The target, an RNA-binding protein from Oscillospiraceae, has this sequence: MELKGVVAKSAAGHDKDSFYLVVRDDGEFCYIADGRRRKLEKPKRKNKKHLKPTKTVVDVSSVKTDKQLRGILKAFNNSSEED

The starting binder, a nanobody of 126 residues, has this sequence: EVQLQASGGGLVQAGGSLRLSCAASGRTSNIRPIAWFRQAPGKEREFVTAIFLRSGIASYTDSVKGRFTISRDNAKNTVYLEMNSLKPEDTAVYYCATRLSPFPVISRDADFYEYWGQGTQVTVSS

A model of the two together, with the target as the first chain:
Amino acid sequence: MELKGVVAKSAAGHDKDSFYLVVRDDGEFCYIADGRRRKLEKPKRKNKKHLKPTKTVVDVSSVKTDKQLRGILKAFNNSSEED
Amino acid sequence: EVQLQASGGGLVQAGGSLRLSCAASGRTSNIRPIAWFRQAPGKEREFVTAIFLRSGIASYTDSVKGRFTISRDNAKNTVYLEMNSLKPEDTAVYYCATRLSPFPVISRDADFYEYWGQGTQVTVSS
């Protein structure tokens, strides 16, 4: 399943329970960013199995800055269990 | 204010083709996505496809991939849905929808969309 552009929740690791944009999908692995710890220029590689996709899709080609990405994800991360 | 007008529905034999149009008017400068949903009798609206107007990138539900193509004409503020190899299960009222947003975001959830066009009936006979 192609996940590029999908907003997904991480199910594993130090990133668990936070939301990310999938900026690249290599088949078995994805690259995720949130514009905070996982910046656009250095996205983290994650096994696709450890991502829980949402119904939300972002046009990755239109996301140029970490600030834009933080803005897009704000509703997801601020409404998550902690804040 | 944004108004959407869907058109181009009709009756077609299985295996046939139709082209739907969704024309946007009003304050169209903040439209980022246009999506198509469909609703068969007794069922909920279901996502069919959507397009990002600025990039032209599209997303499709699995049951229509390879048969349906969404496209845009930004000069006319119009989106087209070309439906090929139609099946009786494609029979539904087709709606187009949008949300005014500064972000290029789509959702498969109908509740995401703020503005809805009138539906256009597509009937596929066997």

Residues are numbered sequentially along each chain, not by an antibody scheme. All structures and binding outcomes here are computed predictions, and none is measured experimentally.

The site on the target comprises a strand (Thr56, Val57, Val58), the loop residues on either side (Lys55, Asp59), and the helical residues Ser61, Ser62, Gln68, Gly71 and Ile72. The binder's CDR3 runs along the strand, with Pro104, Ile106 and Arg108 making backbone-to-backbone hydrogen bonds to the target's Asp59, Val57 and Lys55, respectively. Phe103 of CDR3 and Phe52 and Ser55 of CDR2 add side-chain contacts. Each variant carries one swap and is compared with the reference, the best design up to that point.

## Isoleucine at 103

The first variant changes the binder's phenylalanine 103 to isoleucine. The original ring rests against Gly71 and Ile72 in a target helix. Applied to this binder, the swap is predicted to be detrimental to binding.

No reliable pose emerges. Glycine leaves a flat patch on a helix, which a ring probably covers better than a shorter, branched side chain does.

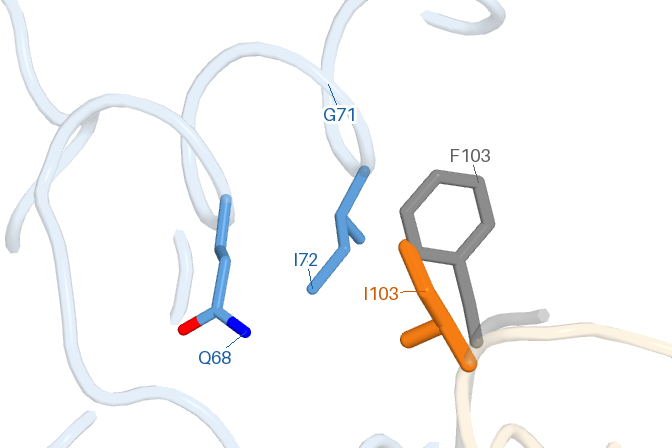
Phenylalanine 103 to isoleucine near the target's Gln68, Gly71 and Ile72, with the old side chain gray, the new one orange and target residues blue. Dashes in these pictures mark polar contacts in a single prediction; a bond that most other predictions lack is treated as absent in the text.

## Alanine at 55

Here serine 55 to alanine is examined, at a CDR2 position that hydrogen-bonds to the target's Asp59. Predicted binding is diminished by it.

The variant cannot be placed on the target with confidence. Alanine is essentially serine without its hydroxyl, so the lost bond to the carboxylate is the likely cause.

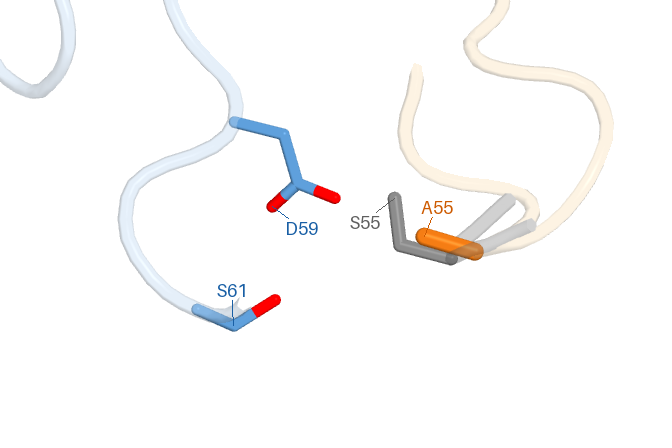
Serine 55 to alanine, with the target's Asp59 and Ser61.

## Tyrosine at 55

The same partner of Asp59 is changed again, serine 55 to tyrosine. Grafting this swap onto the reference greatly loosens its predicted grip on the target.

The binding pose becomes uncertain. Tyrosine has a hydroxyl, but holds it at the far end of a bulky ring, presumably too far out to replace that of serine.

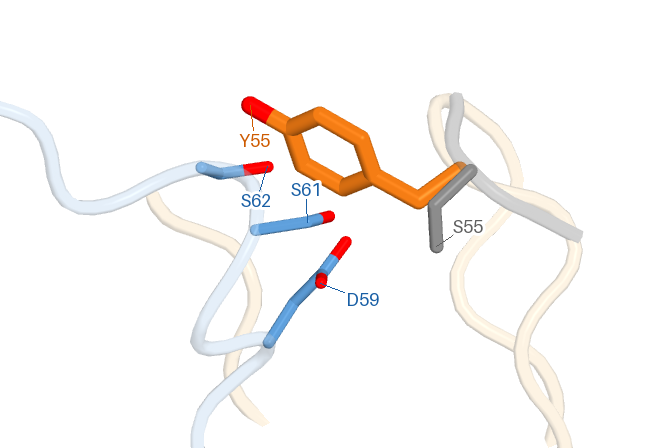
Serine 55 to tyrosine, laid onto the earlier design's pose beside the target's Asp59, Ser61 and Ser62.

## Glutamine at 55

Swapping serine 55 to glutamine offers the target's Asp59 a flexible amide in place of the hydroxyl. In this binder, the change is predicted to harm binding.

Again there is no dependable pose. Together, the swaps at this position suggest that it needs a hydrogen-bond donor with a short reach.

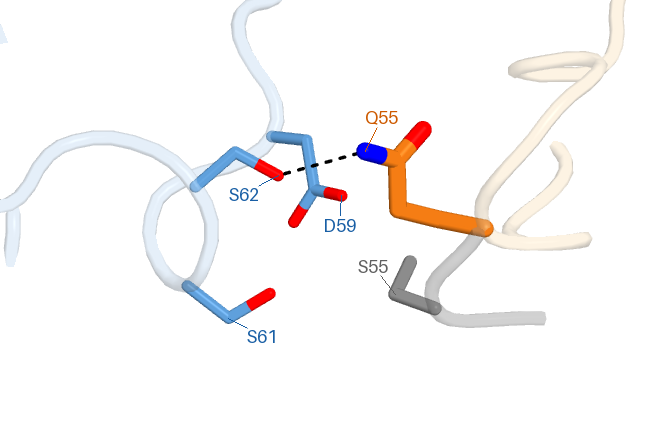
Serine 55 to glutamine, with the target's Asp59, Ser61 and Ser62.

## Asparagine at 52

Next comes phenylalanine 52 to asparagine, replacing a CDR2 ring that lies across the target's Val57, Val58 and Asp59. Modelled binding is weakened by the swap.

The complex has no well-defined arrangement. A small polar amide probably cannot supply the broad nonpolar cover that the ring gives the two valines.

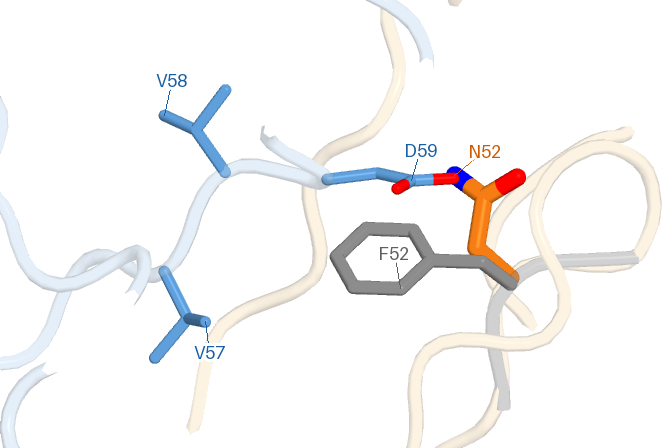
Phenylalanine 52 to asparagine, laid onto the earlier design's pose near the target's Val57, Val58 and Asp59.

## Valine at 34

The binder's Ile34, in CDR1, makes no lasting contact with the target. Introducing isoleucine 34 to valine leaves the predicted grip about the same.

Valine likewise stays clear of the target, and trimming one methyl group away from the interface seems to matter little. The swap is not retained.

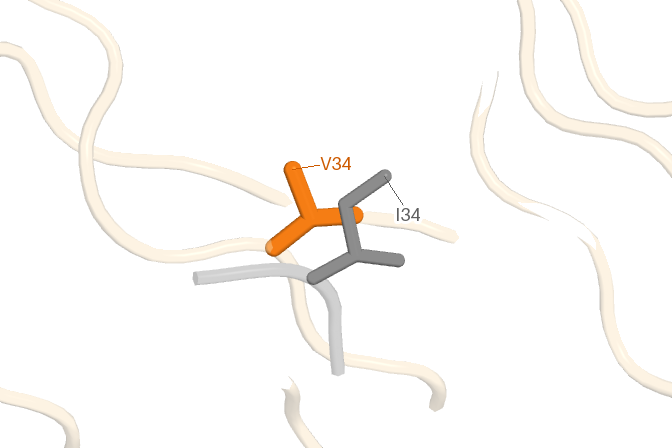
Isoleucine 34 to valine, with no target residue close enough to be drawn.

## Valine at 107

Ser107 of CDR3 only grazes the target's Lys55. Applied to this binder, serine 107 to valine is predicted to be detrimental.

No trustworthy pose is found, which so faint an original contact does not readily explain. The position lies between two residues that pair with the target's backbone, and a branched, nonpolar group may fit poorly there.

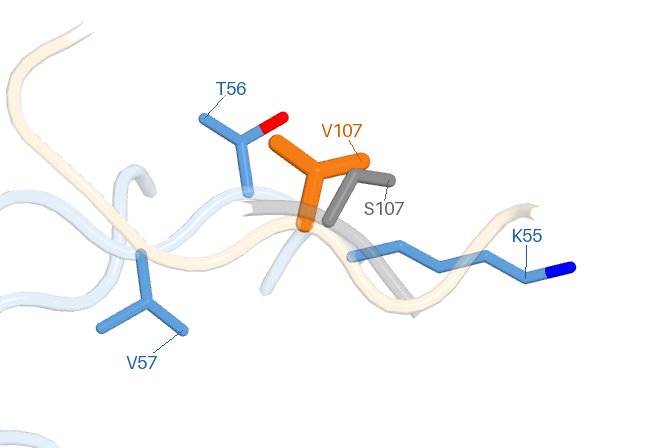
Serine 107 to valine, laid onto the earlier design's pose beside the target's Lys55, Thr56 and Val57.

## Lysine at 57

Here isoleucine 57 to lysine is examined, at a CDR2 position in only marginal contact with the target's Asp59. Predicted binding is enhanced by it, and the variant becomes the reference.

The new lysine forms a salt bridge with Asp59. The gain plausibly comes from placing a long, positively charged side chain beside a carboxylate to which isoleucine offers little.

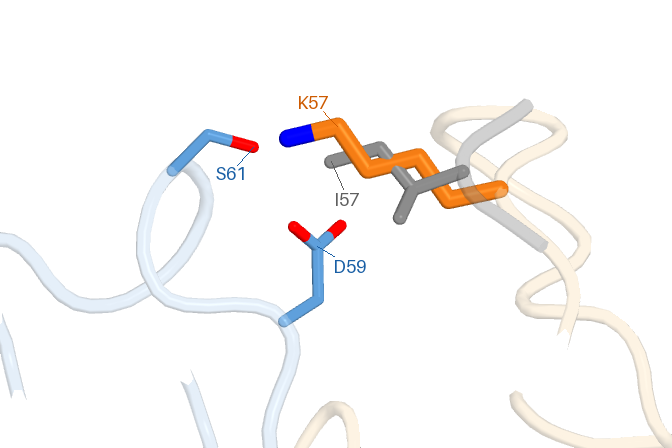
Isoleucine 57 to lysine in the binder, with the target's Asp59 and Ser61.

## Tyrosine at 108

Arg108 of CDR3 pairs its backbone with that of the target's Lys55 and also packs against that residue. Grafting arginine 108 to tyrosine onto the reference improves its predicted grip, and the swap is carried forward alongside the binder's Lys57.

Tyrosine keeps both contacts and also reaches the target's Val57, while the neighbouring Ser107 gains a hydrogen bond to the backbone of Lys55. The ring probably suits the nonpolar parts of lysine and valine, and removing a positive charge beside Lys55 may also help.

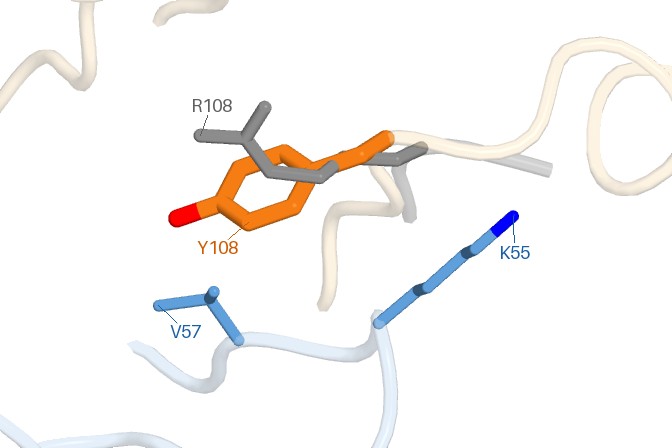
Arginine 108 to tyrosine, with the target's Lys55 and Val57.

## Glycine at 107

The binder's Ser107 now hydrogen-bonds to the backbone of the target's Lys55. In this setting, serine 107 to glycine is predicted to be strongly detrimental to binding.

The variant yields no convincing pose. Glycine removes the hydroxyl and makes the chain more flexible, either of which could unsettle the pairing with the target strand.

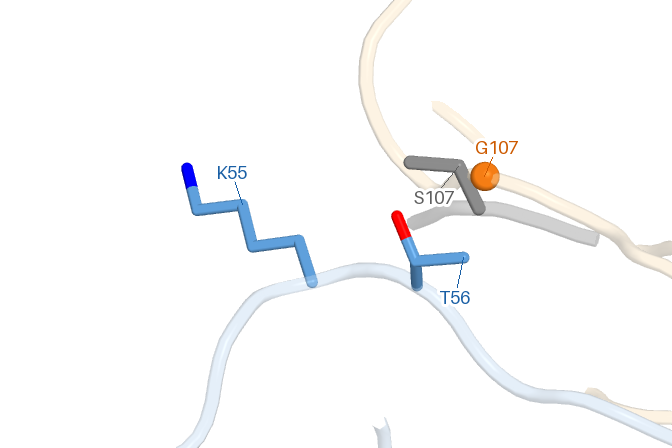
Serine 107 to glycine, with the target's Lys55 and Thr56.

## Glutamate at 104

The next swap is proline 104 to glutamate. This CDR3 proline makes a backbone hydrogen bond with the target's Asp59 and packs against Asp59 and Ser62. Computed binding is strengthened by the change, which joins the binder's Lys57 and Tyr108 in the reference.

Glutamate preserves the backbone bond and the Ser62 contact, and the binder's Lys57 now also packs against Asp59. Yet the new carboxylate sits close to Asp59, an arrangement that would normally repel, so the contacts do not fully explain the gain. The lysine may offset the charge, or the loop may settle better without proline's constraint.

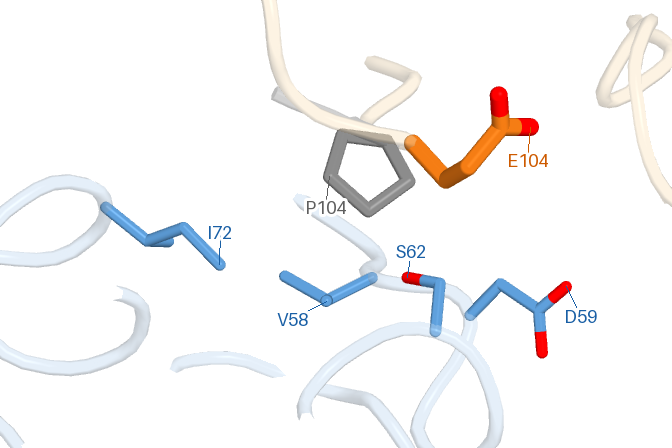
Proline 104 to glutamate, with the target's Val58, Asp59, Ser62 and Ile72.

## Tyrosine at 103

Swapping phenylalanine 103 to tyrosine adds a hydroxyl to the ring that covers the target's Gly71 and Ile72. Placed on the reference, it sharply loosens the predicted grip.

The ring still touches both residues, and the binder's Glu104 is no longer close to the charge of Asp59, so the contacts leave the loss unexplained. The hydroxyl may be poorly accommodated against the helix. With the isoleucine result, this points to a preference for a ring that is wholly nonpolar.

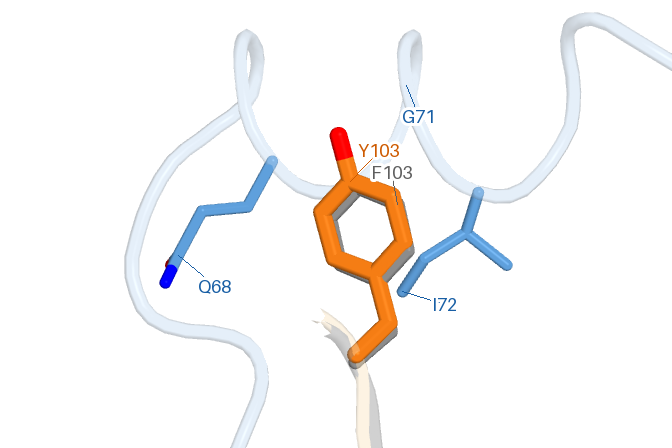
Phenylalanine 103 to tyrosine, with the target's Gln68, Gly71 and Ile72.

## Isoleucine at 105

Val105 of CDR3 packs against the target's Ile72. Applied to this binder, valine 105 to isoleucine is predicted to be roughly neutral, and the reference keeps valine.

Isoleucine contacts the target's Thr56 and Val58 instead, and the binder's Glu104 gains packing against Asp59. One set of contacts appears to be traded for another of similar worth.

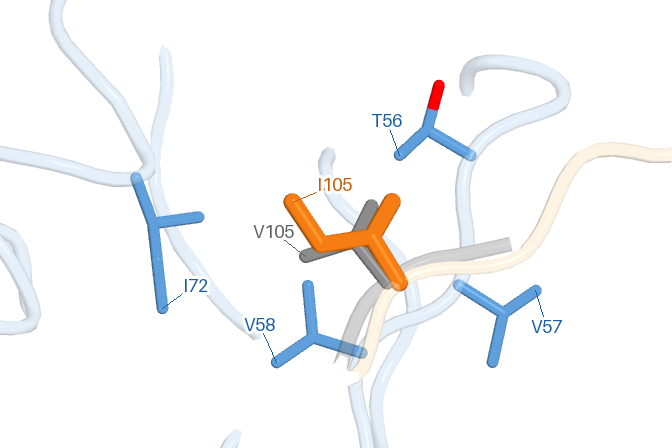
Valine 105 to isoleucine, with the target's Thr56, Val57, Val58 and Ile72.

## Leucine at 107

Here serine 107 to leucine is examined, replacing the hydroxyl beside the target's Lys55, whose backbone the serine hydrogen-bonds to. Predicted binding is greatly diminished by it.

The pose is left unresolved. Leucine has no side-chain donor, and its bulk may crowd the place where the two backbones meet.

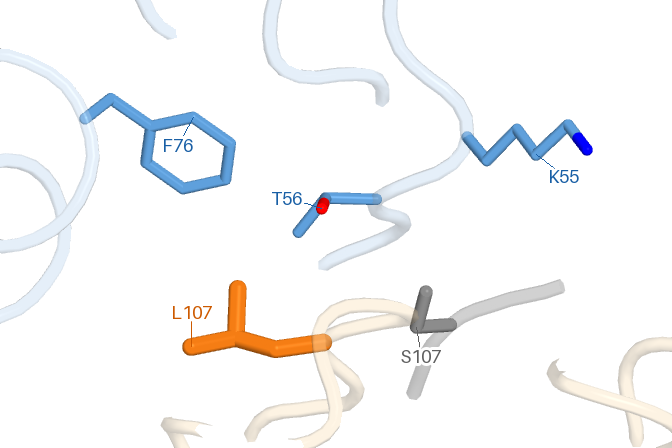
Serine 107 to leucine, with the target's Lys55, Thr56 and Phe76.

## Asparagine at 107

Swapping serine 107 to asparagine puts a larger polar group at the position bonded to the backbone of the target's Lys55. Grafted onto the reference, it markedly loosens the modelled grip.

Asparagine packs against Lys55 but hydrogen-bonds to the target's Thr56 instead. Farther away, the binder's Lys57 loses its packing on Asp59 and a hydrogen bond it has been making to the target's Ser61, and Glu104 is no longer near the Asp59 charge. These changes suggest that the binder shifts as a whole. Since valine, glycine and leucine also fare worse, the position seems to need both the small size and the hydroxyl of serine.

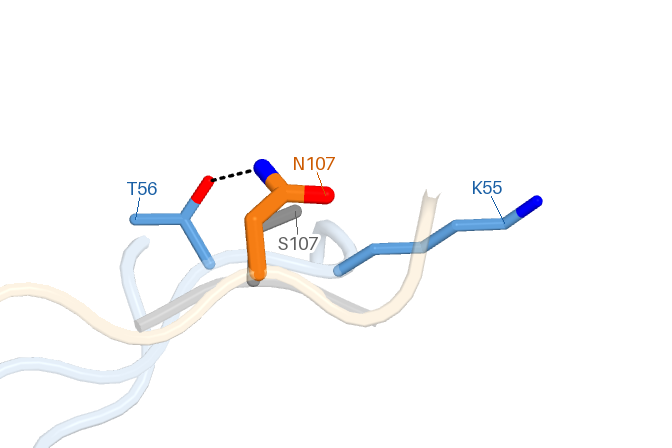
Serine 107 to asparagine, with the target's Lys55 and Thr56.

## Aspartate at 104

The binder's Glu104 pairs with the backbone of the target's Asp59, lies near its charge and packs against Ser62. Changing glutamate 104 to aspartate is predicted to be about neutral for binding, and glutamate stays.

Aspartate keeps the backbone bond and the Ser62 packing, adds a hydrogen bond to Ser62, and avoids the close approach of like charges. That these apparent advantages bring no clear gain suggests that the exact placement of the carboxylate matters little.

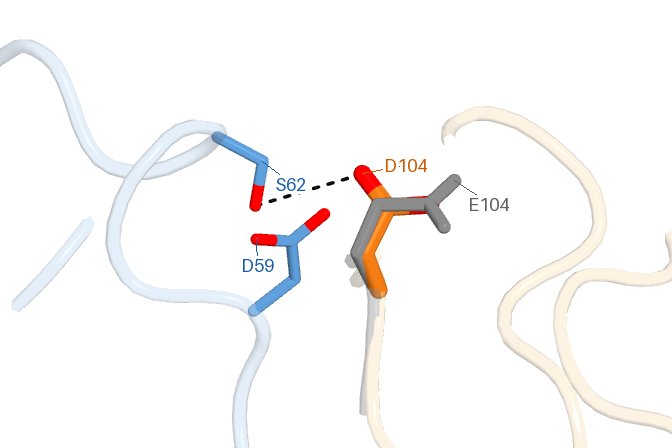
Glutamate 104 to aspartate, with the target's Asp59 and Ser62.

## What the target wants

The best design combines isoleucine 57 to lysine, arginine 108 to tyrosine and proline 104 to glutamate. It is predicted to bind far better than the starting nanobody, with a confidently modelled interface.

Its sequence is: EVQLQASGGGLVQAGGSLRLSCAASGRTSNIRPIAWFRQAPGKEREFVTAIFLRSGKASYTDSVKGRFTISRDNAKNTVYLEMNSLKPEDTAVYYCATRLSPFEVISYDADFYEYWGQGTQVTVSS

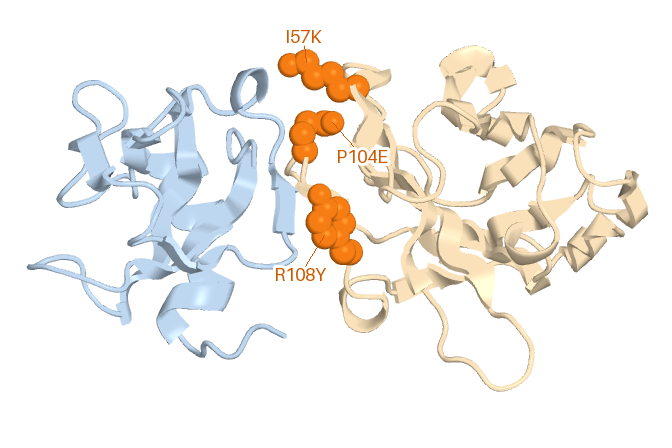
The whole final complex, with the target pale blue, the binder pale orange and the side chains that differ from the start as orange spheres.

The predictions favor a binder whose CDR3 pairs with the target's backbone at Asp59, Val57 and Lys55, through positions 104, 106 and 108. Along this stretch they favor either acidic residue at 104, serine at 107 and tyrosine over arginine at 108. Valine and isoleucine serve about equally at 105. Ile106 and Asp109, which pack against the target's Val57 and Lys55 respectively, are untested.

On either side, the predictions favor phenylalanine at 103 against the target's Gly71 and Ile72, and at 52 over its Val57 and Val58. The target's Asp59 is best met by a short hydroxyl from the binder's Ser55 and a positive charge from its Lys57. The changes to avoid, on these predictions, are removing or enlarging the side-chain donor at binder positions 55 and 107, giving up either phenylalanine ring, and adding a hydroxyl to the ring at 103.